A minibinder against a DUF2690 domain-containing protein from Microbispora

The target is a DUF2690 domain-containing protein from Microbispora, or possibly one domain of it: MRSDDIPRGGTADLPRRVSDRLCDQGRKSAQTCDGTDPVRSRCDDGAYTVASSRLWYHDGRGRATRPAGATVELRYSPRCGTNWSRVALDEGRTAPVGVLVCRGEGFDDCTETYATRNGTAYSDQLYAKDVEATAYALCCGVWPDIASAWVKG

The starting design is a three-helix minibinder of 71 residues: MSRAEEIIDIVLKYELTDEEIDELMLEFFDALKEEYGYDFSFFPPDEESEKARKKLAKLFKNFFKLVKEEQ

The two are predicted to dock like this:
Amino acid sequence: MRSDDIPRGGTADLPRRVSDRLCDQGRKSAQTCDGTDPVRSRCDDGAYTVASSRLWYHDGRGRATRPAGATVELRYSPRCGTNWSRVALDEGRTAPVGVLVCRGEGFDDCTETYATRNGTAYSDQLYAKDVEATAYALCCGVWPDIASAWVKG
Amino acid sequence: MSRAEEIIDIVLKYELTDEEIDELMLEFFDALKEEYGYDFSFFPPDEESEKARKKLAKLFKNFFKLVKEEQ
Repeated sequence: MRSDDIPRGGTADLPRRVSDRLCDQGRKSAQTCDGTDPVRSRCDDGAYTVASSRLWYHDGRGRATRPAGATVELRYSPRCGTNWSRVALDEGRTAPVGVLVCRGEGFDDCTETYATRNGTAYSDQLYAKDVEATAYALCCGVWPDIASAWVKG
Repeated sequence: MSRAEEIIDIVLKYELTDEEIDELMLEFFDALKEEYGYDFSFFPPDEESEKARKKLAKLFKNFFKLVKEEQ
């Protein structure tokens, strides 16, 4: 089973650019890895989930009130030293989702955002071997409902 | 139509600069909180919460584009 199973979609299709493969095949660094696709770079081979959280709808006081049937995962590639965000919907569901990964606790170093209707999605990756990363996800509502979560590791 | 919906419709309709999108999305977040109770308190408060909302503005825009296309 692929570690990030369904292609997330987008404007760039297979075959992938040489820059995507440079992260896996070259020197592991922010310059070679940031903003690349963890699947097409092969960094997902041997990747694992560092932390995960269910997504929740929240009330007007920020309290989690209802689960959304979705899970955000912070993925780590020991192969590449990279992190990315993955959101998975419970079996059989499709809904709009969005994902983002950032290096550190702030929002200073983040990937471009990614959103899709395909149910399961993953972000581009960031080199984060020796630093904490945070994964963010949105799903699943019909306007105006929003569920969200984040995890770091 | 609610203010939050009016703002997101403007953001999705016009070709705006990144700065314009960031400012409108901050107002959008305020309107969501006021009108629907969506308080993203999982973000750090104060200055970091504003930075978080700005950095997430495009994520929310891209997400709501998909939601509105169903309607």

All structures and binding outcomes here are computed, and none comes from an assay.

Helix 3 lies across the target's strands and adjoining loops. Its A52, K55 and L56 meet target F107, its L59, F60 and F63 gather around target L138, and its E70 forms a salt bridge with target R117. Helices 1 and 2 rest against target W143, while the long loop before helix 3 reaches target G60, I146 and W150. Each variant is made from, and compared with, the current lead, initially this design. Substitutions are always in the binder.

1. F42Q replaces a loop ring resting on target W150, and A52K lengthens a helix 3 residue touching target F107. Swap in both and the binder ends up weaker in the prediction. No reliable pose emerges, so lost aromatic contact and crowding by lysine are only possible causes.

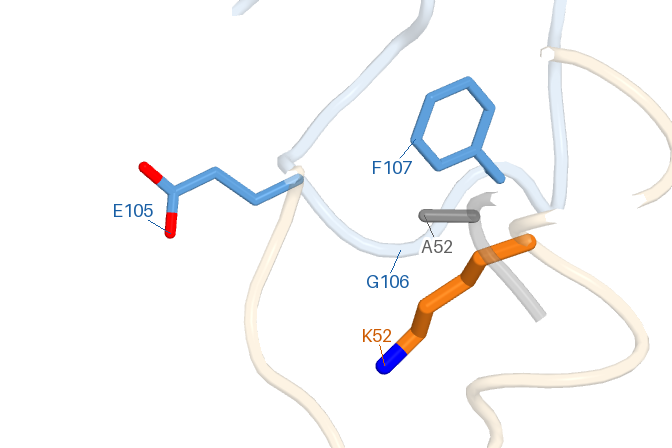
A52K beside target E105, G106 and F107, with the old side chain gray, the new one orange and target residues blue. Here and below, any dashes link polar atoms that lie close in one sampled model; only those that persist from model to model count as bonds in the text.

2. F40A removes a loop ring lying against target I146, while K51Y changes a helix 3 lysine that grazes target F107. The complex is predicted to be less tight than the current lead's. Its geometry is uncertain, though alanine may leave a hydrophobic patch uncovered.

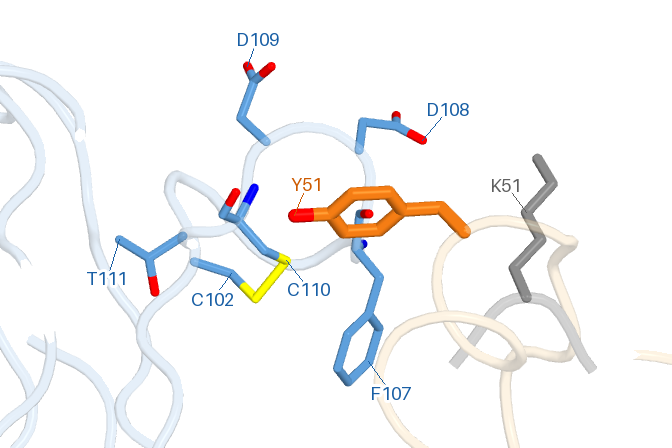
K51Y, laid onto the earlier pose, near target F107, D108 and C110.

3. F42L alters the loop contact with target W150, and V67Y enlarges a helix 3 residue set against target P96 and W143. The pair probably impairs binding. The variant cannot be placed with confidence; tyrosine may be too bulky for the valine's site.

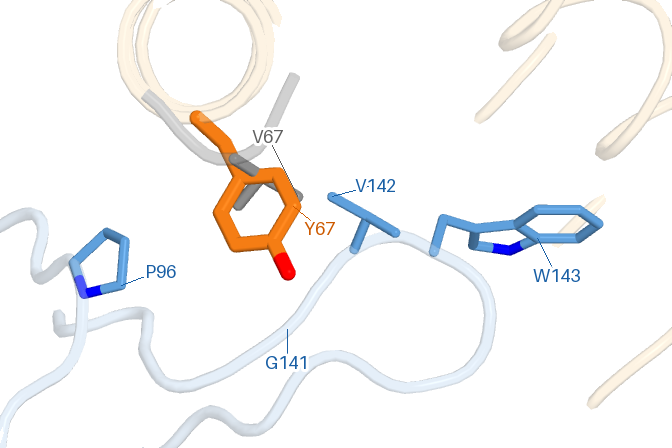
V67Y beside target P96, V142 and W143.

4. D39L replaces a loop aspartate that brushes target G60 and G62. F63Y adds a hydroxyl to the helix 3 ring seated among target P96, V97, L138 and C139. This variant is expected to bind more avidly, and it becomes the current lead. Y63 keeps those neighbors, adds target G141 and I146, and hydrogen-bonds to the backbone of target C140 and G141, while L39 makes no lasting contact. The pose shifts, bringing binder L32 onto target W143 and moving binder Y36 from target P144 to G60. A hydroxyl that satisfies backbone groups at the edge of a hydrophobic site plausibly explains the gain, although neither substitution is tested alone.

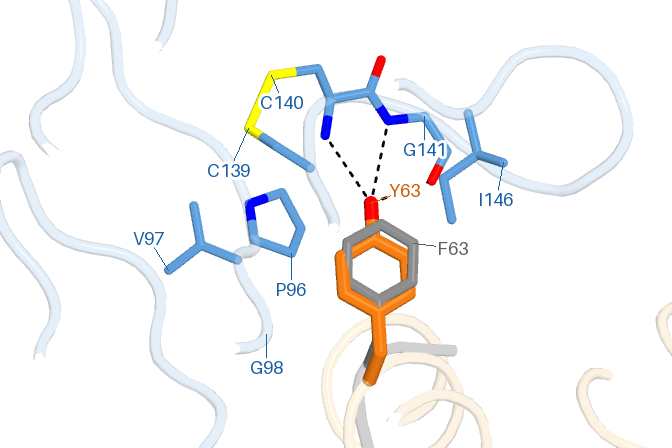
F63Y among target P96, V97, C140 and G141.

5. S41G and F42G strip two loop side chains: the serine skims target H58, G62, A64 and W150, and the phenylalanine now lies on target L138 and S148. Predicted binding goes down sharply, with no dependable pose. Adjacent glycines may leave the loop too flexible.

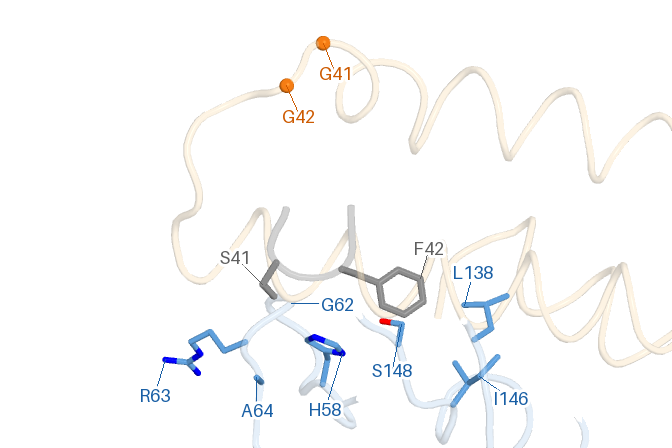
S41G and F42G, laid onto the earlier pose, near target H58, L138 and S148.

6. E5K reverses a helix 1 charge beside target P144, and N62V replaces a helix 3 amide lightly touching target T113 and A115. The computed verdict is lower affinity. Both new residues keep the old contacts, which leaves the decline largely unexplained, although binder F42 loses its hold on target L138.

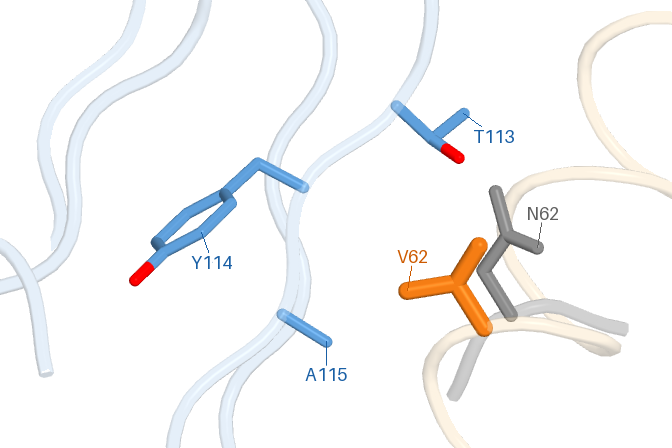
N62V beside target T113, Y114 and A115.

7. S41Q lengthens the loop serine near target H58 and G62, and Y63W replaces the tyrosine hydrogen-bonded to target C140 and G141. With these swapped in, the modelled binder ends up far weaker. No trustworthy pose is found. Tryptophan is larger and lacks the hydroxyl, so it may fit poorly, but the glutamine could also contribute.

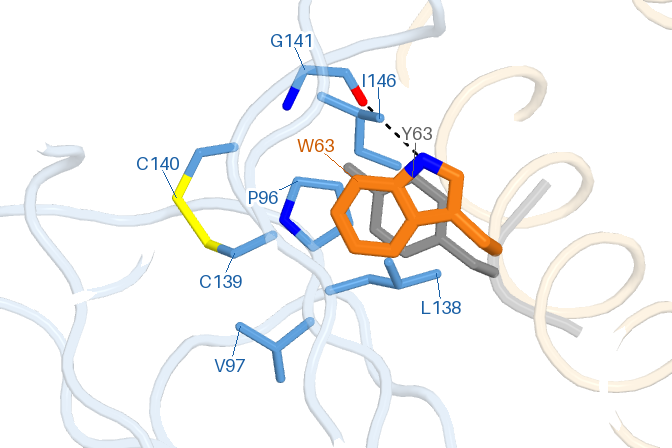
Y63W among target P96, L138, C140 and G141.

8. S41A removes the hydroxyl from that same serine, and F60M replaces a helix 3 ring pressed against target L138. The predicted complex is much less tight, and its arrangement is unresolved. Flexible methionine may cover the leucine less well than a rigid ring, or the serine may help shape the loop.

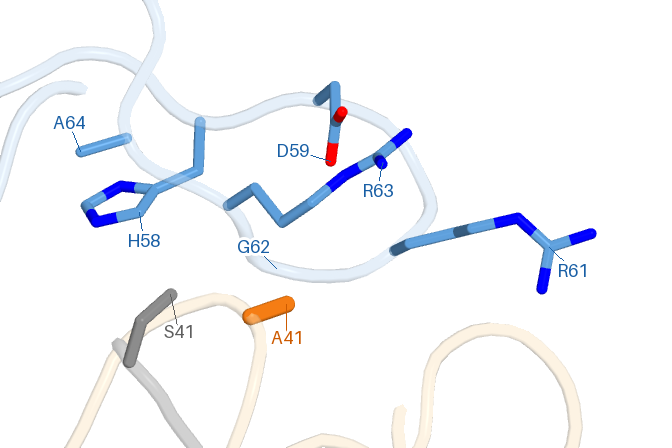
S41A, laid onto the earlier pose, near target H58, G62 and A64.

9. E5Y puts a ring where helix 1 touches target P144, and L39F puts another at a loop position with no regular target partner. Together they probably impair binding severely. Without a credible pose, there are no contacts to explain why.

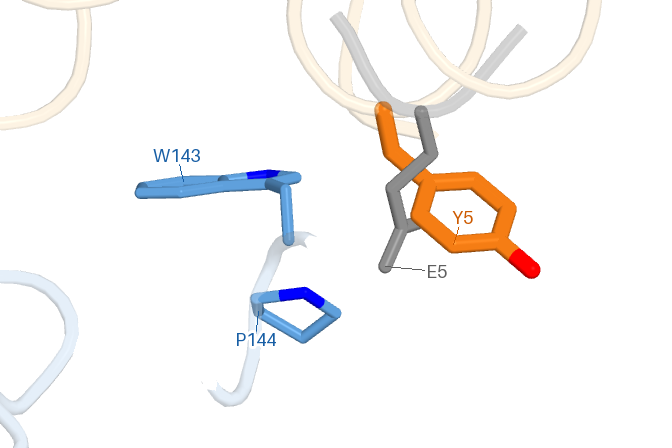
E5Y beside target W143 and P144.

10. Y36I replaces the helix 2 ring lying on target G60, and N62S shortens the asparagine near target T113 and A115. The variant is expected to bind far less avidly. Its placement is uncertain, but a branched side chain may lie against glycine less well than a flat ring does.

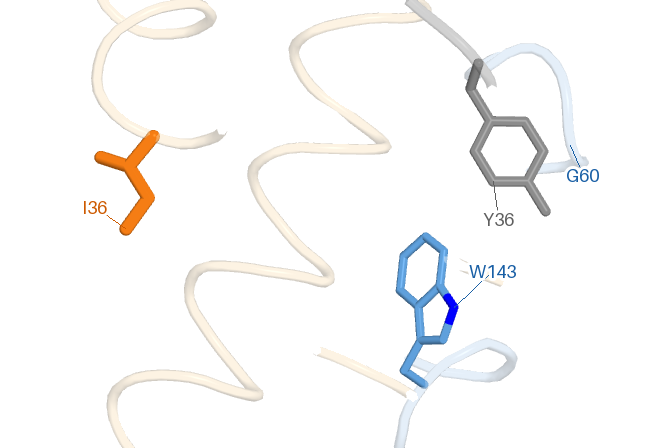
Y36I, laid onto the earlier pose, with target G60 and W143.

11. F28I removes a helix 2 ring that meets target W143, and E48D shortens a loop residue with no persistent target contact. Computed binding falls steeply, and no clear pose remains. Loss of aromatic packing against the tryptophan is a reasonable guess at the cause.

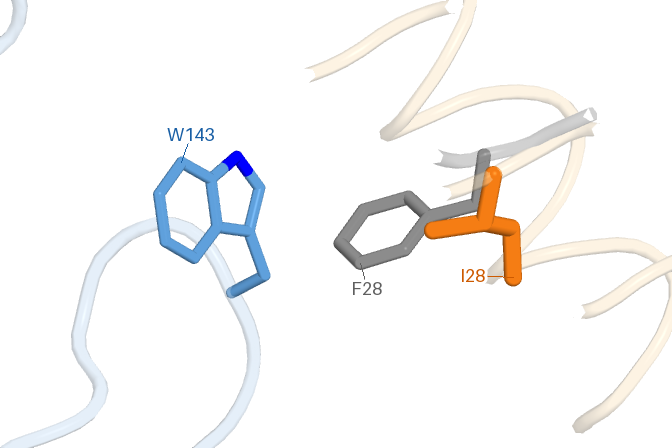
F28I beside target W143.

12. K51D and A52F change neighboring helix 3 residues that both lean on target F107. Predicted affinity registers a drop. F52 reaches target L100, C102 and F107, but D51 only grazes target D108, and binder K55 leaves target F107. Placing an acid near an acid, and disturbing the lysine, may cost more than the new ring earns.

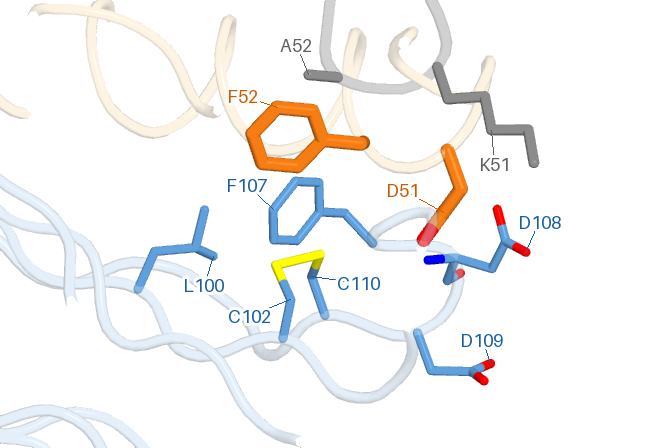
K51D and A52F near target L100, F107 and D108.

13. F42G removes the loop ring on target L138 and S148, and L66A trims a helix 3 residue touching target P96, A115 and T116. Swap these in and the binder is predicted to be stronger, making it the current lead. G42 hydrogen-bonds through its backbone to target S148, and A66 retains target A115 and T116. Binder F40 now settles on target L138 and S148, and binder Y38 bonds to the backbone of target G60. The loop appears to repack, with F40 taking over from the missing ring. F42G also occurs in variant 5, so its effect seems to depend on the accompanying substitution.

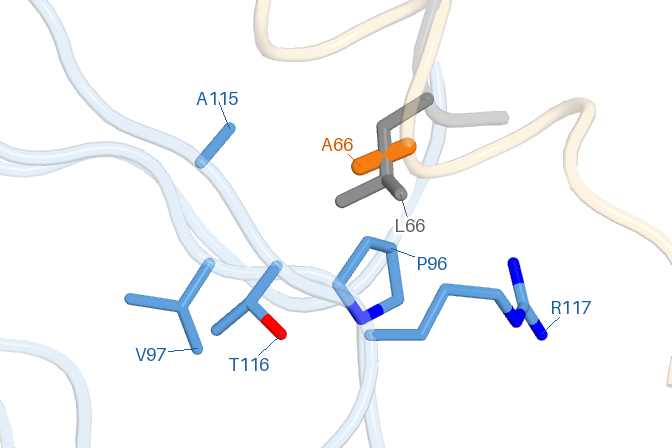
L66A beside target P96, A115 and T116.

14. A4V enlarges a helix 1 residue just reaching target W143, and P44L replaces a loop proline resting on target W150. The modelled complex holds together far less tightly. V4 gains fuller contact with target W143, but binder F28 loses it, and L44 leaves target W150 to brush F107. The valine may displace a better partner, and the loop may need proline's rigidity.

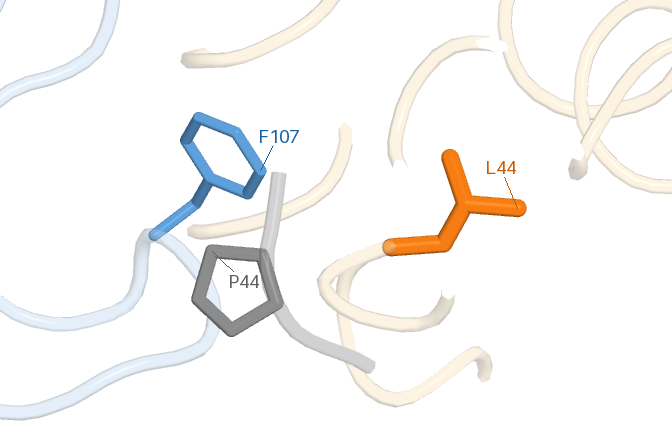
P44L near target F107, with the old binder laid onto the new pose.

15. K51R changes the lysine now against target D108, and A66V enlarges the alanine on target A115 and T116. These substitutions probably weaken binding greatly. No pose is secure enough to interpret, though valine's branching is generally unfavorable within a helix.

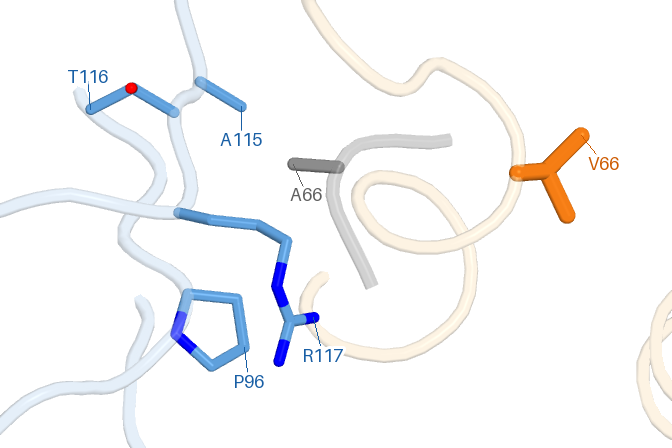
A66V, laid onto the earlier pose, near target A115, T116 and R117.

16. F40Y adds a hydroxyl to the loop ring touching target L138, W143 and S148. K55N shortens a helix 3 lysine that lies along target L100, F107 and C110 and bonds to the backbone of target T111. The variant is expected to bind less avidly. Y40 keeps only target W143, and binder F43 loses target S148 and W150. N55 retains target C110 and bonds to the backbone of target F107 and D108, but new hydrogen bonds apparently do not repay the lost packing.

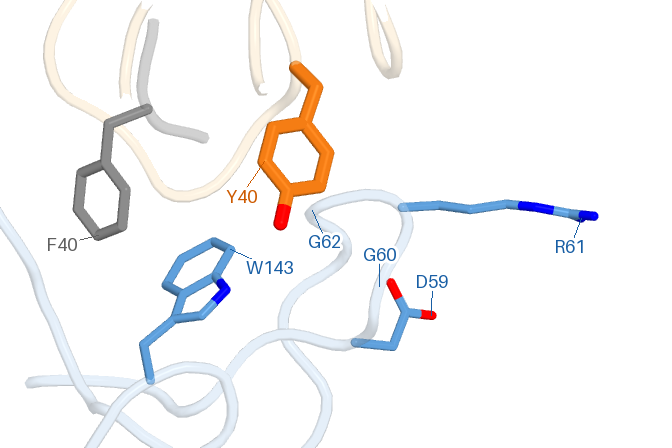
F40Y near target G60 and W143, with the old binder laid onto the new pose.

17. L12V shortens a helix 1 residue resting on target V142, and E69D shortens a helix 3 acid that skims target R117. Predicted binding goes down a long way. D69 lies against target R117 and makes a backbone hydrogen bond to it, but V12 scarcely reaches target V142, and binder F43 loses target W150. Lost hydrophobic contact may again outweigh a polar gain.

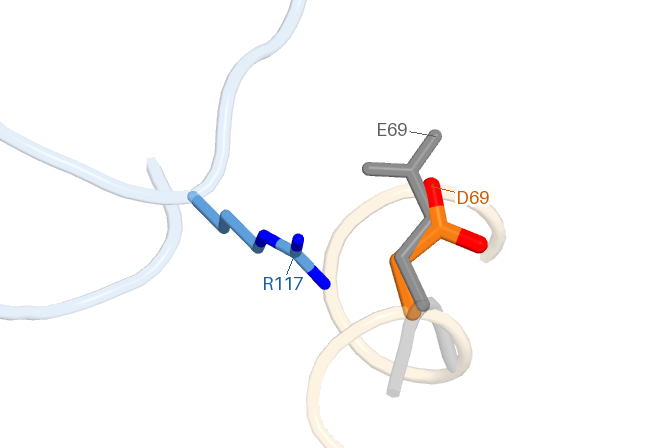
E69D beside target R117.

18. I8V trims a helix 1 residue on target W143, and D46E lengthens a loop acid with no stable target contact. Computed affinity registers a rise, and the variant becomes the current lead. V8 keeps target W143, while E46 touches target E105 despite their like charges. These contacts do not readily explain the gain.

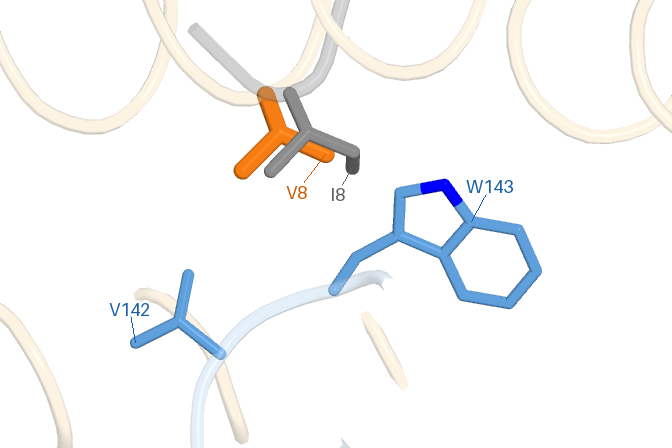
I8V beside target V142 and W143.

Variant 18 is the best design overall and is predicted to bind far better than the starting design. It carries I8V, D39L, F42G, D46E, F63Y and L66A, and its interface is modelled with confidence.

Its sequence is: MSRAEEIVDIVLKYELTDEEIDELMLEFFDALKEEYGYLFSGFPPEEESEKARKKLAKLFKNYFKAVKEEQ

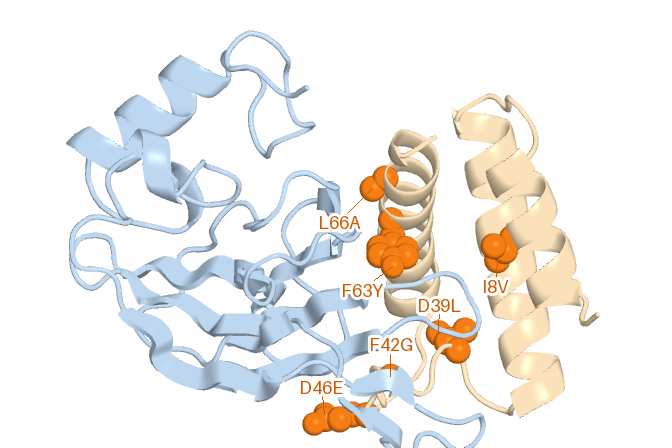
The final complex, with the target pale blue, the binder pale orange and side chains that differ from the start as orange spheres.

The predictions favor a largely hydrophobic interface, secured by hydrogen bonds to the target's backbone. Because substitutions come in pairs, preferences at single positions remain inferences. On helix 3, position 63 suits tyrosine, whose ring fills the site by target P96 and L138 while its hydroxyl reaches target C140 and G141. Binder L59 and F60 cover target L138, A52, L56 and the long K55 side chain surround target F107, and a small alanine suffices at 66. Binder N62 and E70 supply polar links to target T113 and R117, respectively.

In the binder's loop, the favored arrangement has phenylalanines at 40 and 43 for packing, serine at 41 and proline at 44, with glycine acceptable at 42. Target W143 is met by the nonpolar binder residues V8, F28 and L32, and target G60 by binder Y36 and Y38. The predictions disfavor variants with adjacent glycines at 41 and 42, extra bulk at 52 or 67, tryptophan at 63, or a replacement for lysine at 51, along with those that gain polar contacts at the expense of established hydrophobic packing.